The target was the LexA repressor from Gammaproteobacteria.

Target sequence: MKALTARQQQVYDLVRDHISQTGMPPTRAEIASQLGFRSPNAAEEHLKALARKGVIEIVSGASRGIRFAT

Starting binder, a nanobody (VHH) numbered sequentially along its chain: QVQLVESGGGLVQAGGSLRLSCAASGSSIKNYILGWYRQAPGKQREVVATSSTSGIAAYADSVKGRFTISRDNDKNTVDLQMNNLKPEDTADYYCRAFRFGGSGSADEYWGQGTQVTVSS

Backbone model:
Amino acid sequence: MKALTARQQQVYDLVRDHISQTGMPPTRAEIASQLGFRSPNAAEEHLKALARKGVIEIVSGASRGIRFAT
Amino acid sequence: QVQLVESGGGLVQAGGSLRLSCAASGSSIKNYILGWYRQAPGKQREVVATSSTSGIAAYADSVKGRFTISRDNDKNTVDLQMNNLKPEDTADYYCRAFRFGGSGSADEYWGQGTQVTVSS
């Protein structure tokens, strides 16, 4: 598993915690709001970085389309 | 290992109700996040409703106030009560059991699906 930057780790942990608490992944807007990003697009870029490192998958076209590797 | 079997799908007129049931076997669902998902033709599978391990329910905006998820750890079931159904609710509905494992891994199980058709 490739190492995550501090910011990538924050996003990863938020996604995992949101799923644990609610049963659903957060939206990009929810990630941006909770971590203080300027926009949902900023959250999207961090999610893409996590996906490139293989720690999540992104389901295009779905607002909650984040899956963890099984 | 968990096996999931959905039932209760069918054809219903708009405004009607259906109750879907998901029976789990193999292991207790107690420590799993449970959910109902759906996939309409030509669309991606989307989350409909979830129940956390502590029983907290969450819903997609499109179904809030109309659908209710309920888990029963003793019966090893998770049900979806669907009221005031609309044609846009037409889809294959899938039950899912999910839990995080150690070291970034996860366990995920899906049922085979049950078809819901809502006619106008």

All structures and effects described here were predicted by computation, not measured by experiment.

## Variant 1: T50S and Y59F

Making T50S and Y59F together in the binder's CDR2 was predicted to improve binding. T50 had hydrogen-bonded to the backbone of target T22 and rested against G23 and M24 in the adjoining loop. Serine, which keeps the hydroxyl but lacks threonine's methyl group, retained the hydrogen bond and the G23 contact while losing M24. Binder residue 59 only grazed target M24, with or without its hydroxyl.

In the framework, binder Q44 gained contact with target V59, and binder V47 with target R64, perhaps because the nanobody settled a little differently. Neither substitution could be credited alone, and both entered the working design.

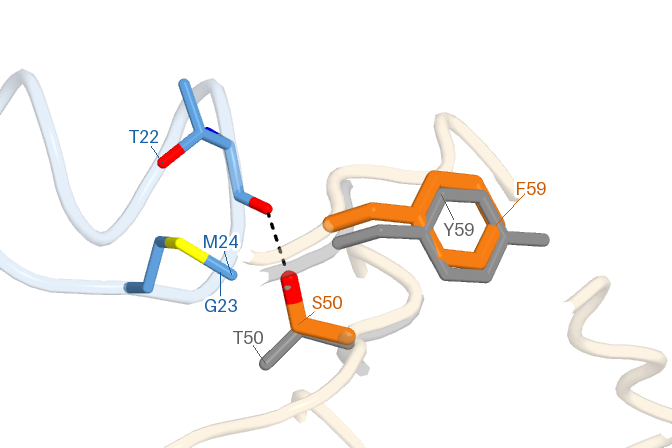
T50S and Y59F, with old side chains in gray, new ones in orange, and target T22, G23 and M24 in blue. Each close-up shows one of several predicted models, with close polar atoms joined by dashes; only those that persist from model to model count as bonds in the text.

## Variant 2: F59I

With F59I, the binder ranked below the working design in predicted binding. Phenylalanine had only brushed target M24, and with isoleucine the complex could not be modelled reliably. So slight a contact did little to explain the loss. F59 stayed.

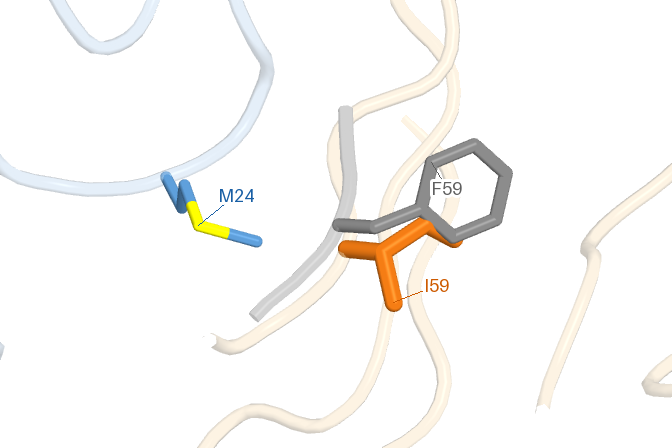
F59I beside target M24.

## Variant 3: S50Q

The change S50Q made the binder's predicted hold far looser. Serine had sat against target G23 while bonding to the backbone of T22, whereas the glutamine variant had no dependable placement. Glutamine can also form hydrogen bonds, but it was probably too long for a site so near the target's main chain. S50 was kept.

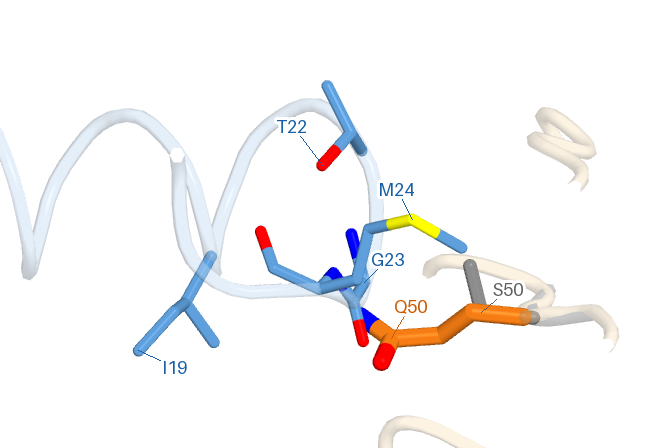
S50Q laid onto the earlier design's pose, with target I19, T22, G23 and M24.

## Variant 4: F59L

When the binder took on F59L, its modelled engagement with the target was impaired. Leucine grazed target M24 as phenylalanine had, and binder S50 even gained a hydrogen bond to the backbone of target G23. The contacts did not account for the result, a reminder that an extra hydrogen bond need not mean a better design. Leucine was dropped.

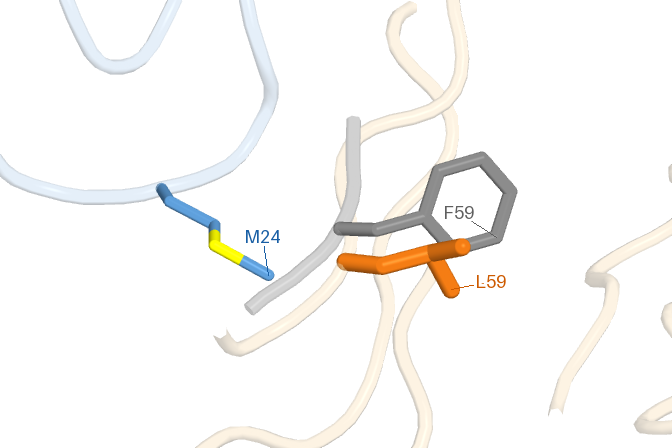
F59L beside target M24.

## Variant 5: I33V

Making I33V in CDR1 was predicted to compromise binding severely. Binder I33 had nestled against target I19, on a helix, and G23, just beyond it. With valine, no convincing complex emerged. Valine is just one carbon smaller, which suggested that this hydrophobic contact needed isoleucine's full reach. I33 remained.

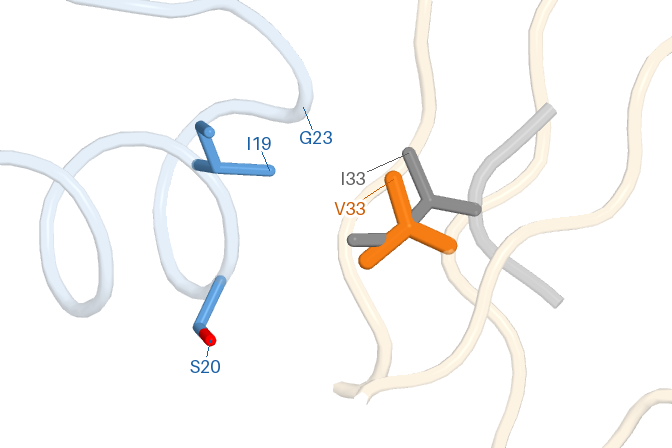
I33V with target I19, S20 and G23.

## Variant 6: F100Y

With F100Y in CDR3, predicted binding fell far below that of the working design. Binder F100 had lain against target R16, I19 and F68, a surface that can be largely nonpolar because arginine has a hydrocarbon stem. The tyrosine variant could not be placed with confidence. Its added hydroxyl may have lacked room or a hydrogen-bonding partner, and F100 stayed.

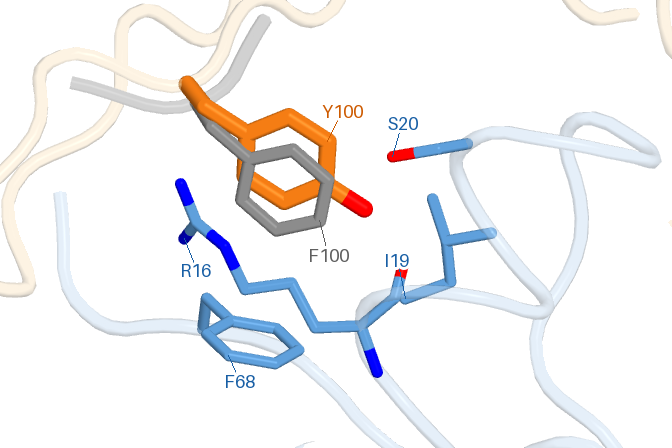
F100Y laid onto the earlier design's pose, with target R16, I19, S20 and F68.

## Variant 7: F98E

The CDR3 substitution F98E greatly loosened the computed hold. Binder F98 had joined I33 and F100 around target I19, but glutamate left the binding arrangement uncertain. It likely removed nonpolar contact while bringing a charge next to a side chain that could not compensate for lost water. F98 was retained.

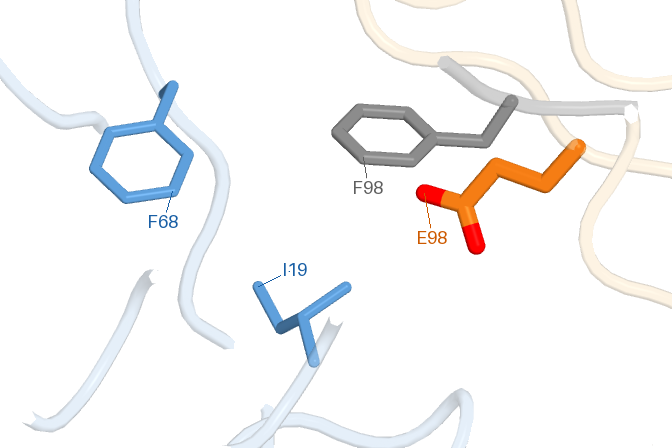
F98E with target I19 and F68.

## Variant 8: I33K

Once the binder carried I33K, its engagement was expected to be badly impaired. Isoleucine's fit against target I19 and G23 gave way to an unreliable model. Lysine is long and charged, so together with valine it pointed to a need for both suitable shape and nonpolar character. The working design kept I33.

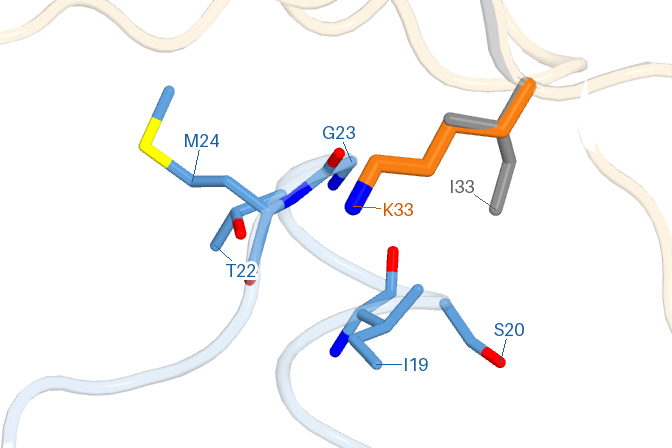
I33K laid onto the earlier design's pose, with target I19, S20, T22, G23 and M24.

## Variant 9: S50I

Introducing S50I was predicted to weaken binding greatly, and no trustworthy complex resulted. Isoleucine has no hydroxyl to offer the backbone of target T22, and its bulk probably crowded target G23. Polar glutamine had also fared poorly, making size the likely shared problem. Serine stayed.

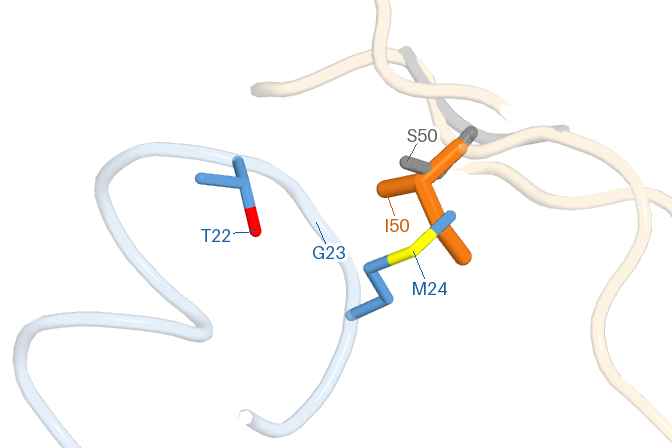
S50I laid onto the earlier design's pose, with target T22, G23 and M24.

## Variant 10: S52T and G104S

With S52T in CDR2 and G104S in CDR3, the binder ranked far below the working design in predicted binding. Binder S52 had only skimmed target S20 and Q21, and binder G104 had lightly touched target M1, Y12 and A69. The variant had no reliable bound structure, and this result alone could not show which substitution was responsible. The pair was set aside.

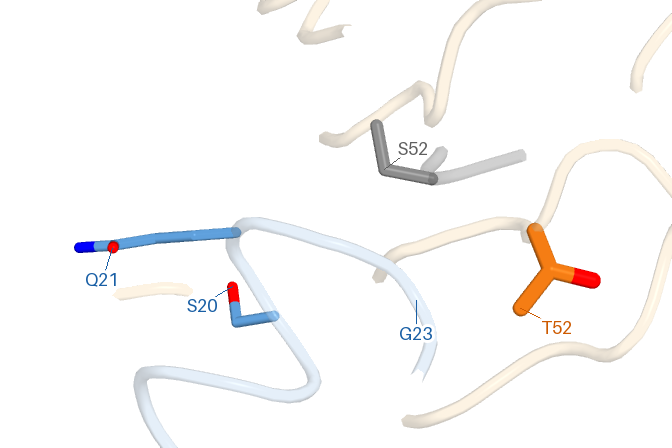
S52T with target S20, Q21 and G23.

## Variant 11: F100I

The change F100I left the modelled hold much looser. The ring had spanned target R16, I19 and F68, while the isoleucine variant found no clear placement. Hydrophobicity alone was apparently insufficient. Read alongside tyrosine, this suggested a preference for a broad, flat ring without a polar tip. F100 was kept.

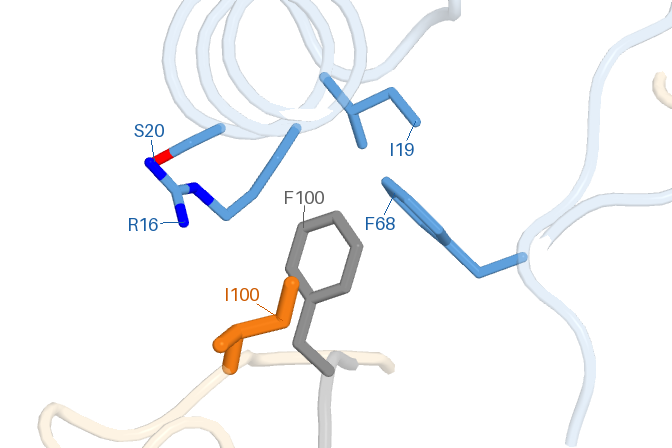
F100I with target R16, I19, S20 and F68.

## Variant 12: F59V

When the binder took on F59V, its predicted engagement was impaired. Phenylalanine's glancing contact with target M24 was replaced by an uncertain model. Valine thus joined isoleucine and leucine as smaller nonpolar residues that did not match the ring, and it was not adopted.

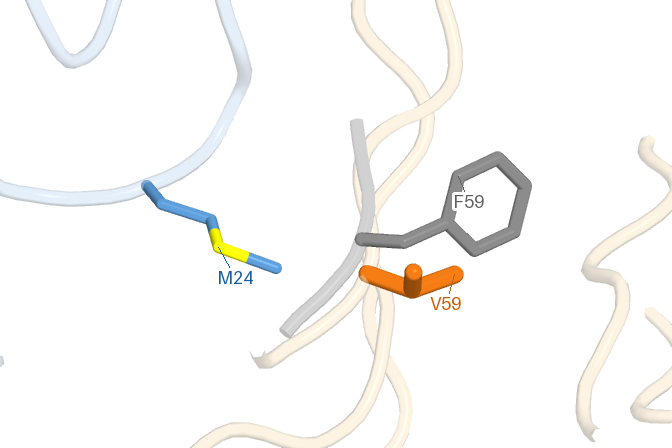
F59V beside target M24.

## Variant 13: F59H

Making F59H was expected to compromise binding severely, and the complex could not be modelled with confidence. Histidine is aromatic but smaller and more polar than phenylalanine, and it fared worse than the aliphatic replacements. Since F59 scarcely reached target M24, its large hydrophobic ring may instead have supported the nanobody's own structure. It stayed in place.

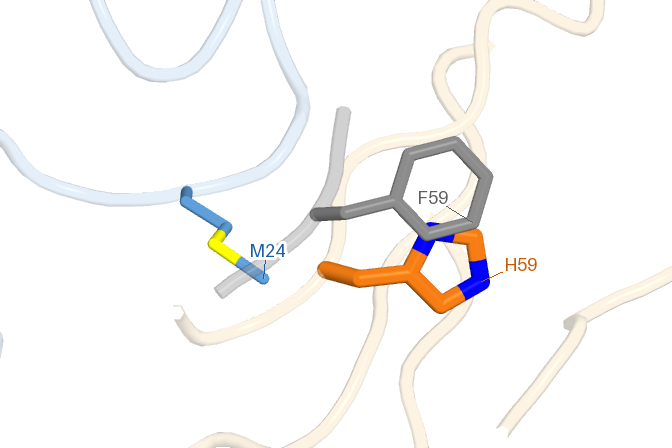
F59H beside target M24.

## Variant 14: S52T

With S52T alone, the binder ranked far above the working design in predicted binding. Where serine had merely skimmed target S20 and Q21, threonine sat against target T22 at the end of the helix. Its extra methyl group probably filled space that serine had left open. S52T joined the working design.

This variant differed from variant 10 only at binder position 104, so G104S accounted for that loss, at least alongside T52. CDR3 may have needed glycine's small size or backbone freedom.

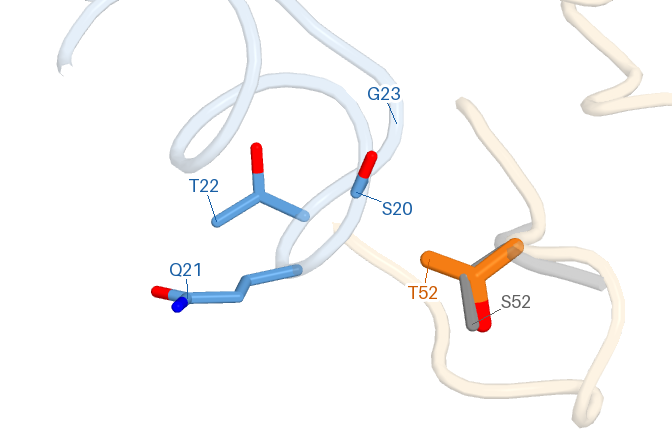
S52T with target S20, Q21, T22 and G23.

## Variant 15: S50R

The substitution S50R made the predicted hold far looser. Serine had fitted closely against target T22 and G23, whereas arginine yielded no credible arrangement. Like glutamine and isoleucine, it was probably too large, and it added a charge as well. S50 remained.

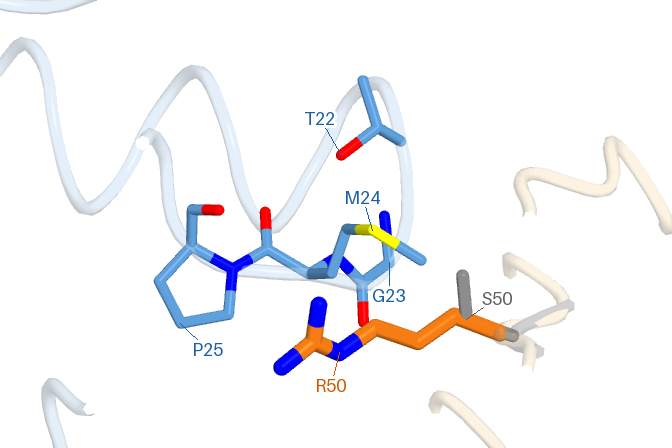
S50R laid onto the earlier design's pose, with target T22, G23, M24 and P25.

## Variant 16: G101S

When the binder took on G101S in CDR3, its computed engagement was enhanced. Neither glycine nor serine made a lasting contact with the target, so contacts offered no explanation. Serine restricts the backbone more than glycine and may have steadied the loop beside binder F100. G101S was carried forward.

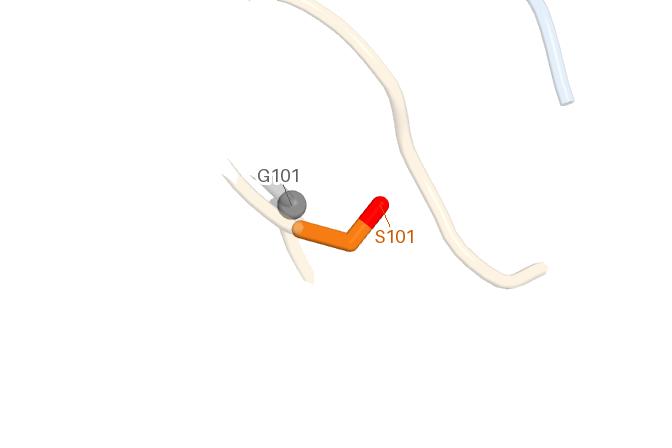
G101S, with no target residue close enough to be drawn.

## Variant 17: F100Y and G104P

Combining F100Y with G104P was predicted to compromise binding severely. Binder F100 had covered target R16, I19 and F68, while binder G104 had brushed target Y12, R16 and F68. The new complex could not be placed reliably. Tyrosine had already been costly alone, so any further harm from proline's rigid backbone could not be separated out. Neither was kept.

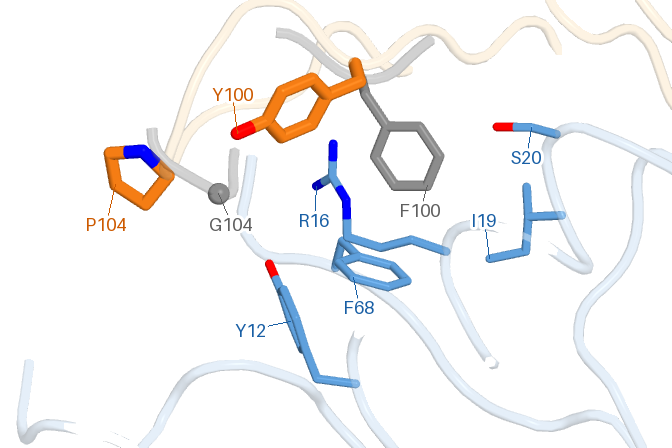
F100Y and G104P laid onto the earlier design's pose, with target Y12, R16, I19, S20 and F68.

## Variant 18: S50R and F59P

With S50R and F59P, predicted binding fell far below that of the working design. No dependable model remained to show binder residue 50 meeting target T22 and G23, or binder residue 59 grazing target M24. Arginine alone had been enough for a large loss. Proline might also have disturbed the binder's backbone, but its effect was not isolated. Both were discarded.

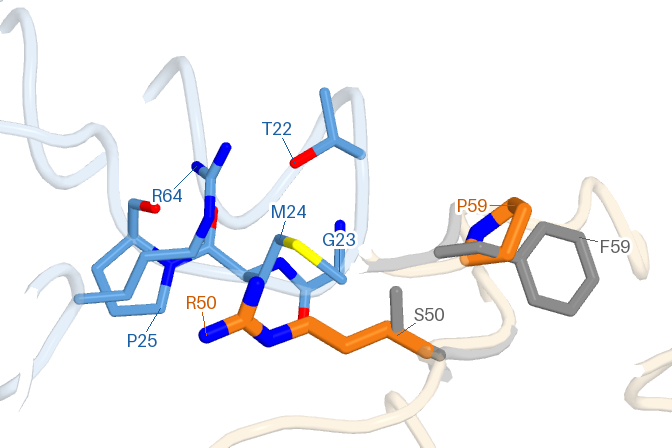
S50R and F59P laid onto the earlier design's pose, with target T22, G23, M24, P25 and R64.

## The final design

The best design was variant 16, carrying T50S, S52T, Y59F and G101S. Its predicted binding was far better than that of the starting nanobody, and its interface was modelled with confidence.

Final sequence: QVQLVESGGGLVQAGGSLRLSCAASGSSIKNYILGWYRQAPGKQREVVASSTTSGIAAFADSVKGRFTISRDNDKNTVDLQMNNLKPEDTADYYCRAFRFSGSGSADEYWGQGTQVTVSS

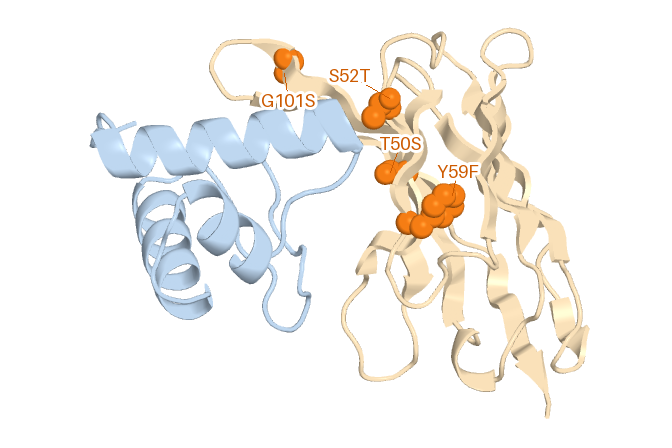
The whole final complex, with the target in pale blue, the binder in pale orange, and side chains that differ from the start as orange spheres.

## What the target wanted from a binder

The predictions favored a closely fitted hydrophobic group around target I19, made of isoleucine at binder position 33 and phenylalanines at 98 and 100. Along target T22 to M24, they favored small side chains: binder S50 bonding to the backbone, T52 resting on target T22, and binder A58, which was never varied. They also preferred phenylalanine at binder position 59, serine at 101 and glycine at 104, despite little or no target contact.

Other contacts completed the final model but were not tested by substitution. Binder Q44 met target V59 and G61, and binder V47 met target M24 and R64. Binder A106 formed a backbone-to-backbone hydrogen bond with target A69, and binder E108 a salt bridge with target R67.

On the binder, the predictions argued against bulk at position 50, charge at 33 or 98, and smaller side chains at 59. Even I33V and F100Y were strongly disfavored, suggesting that around target I19 a similar side chain was no substitute for the one that fitted.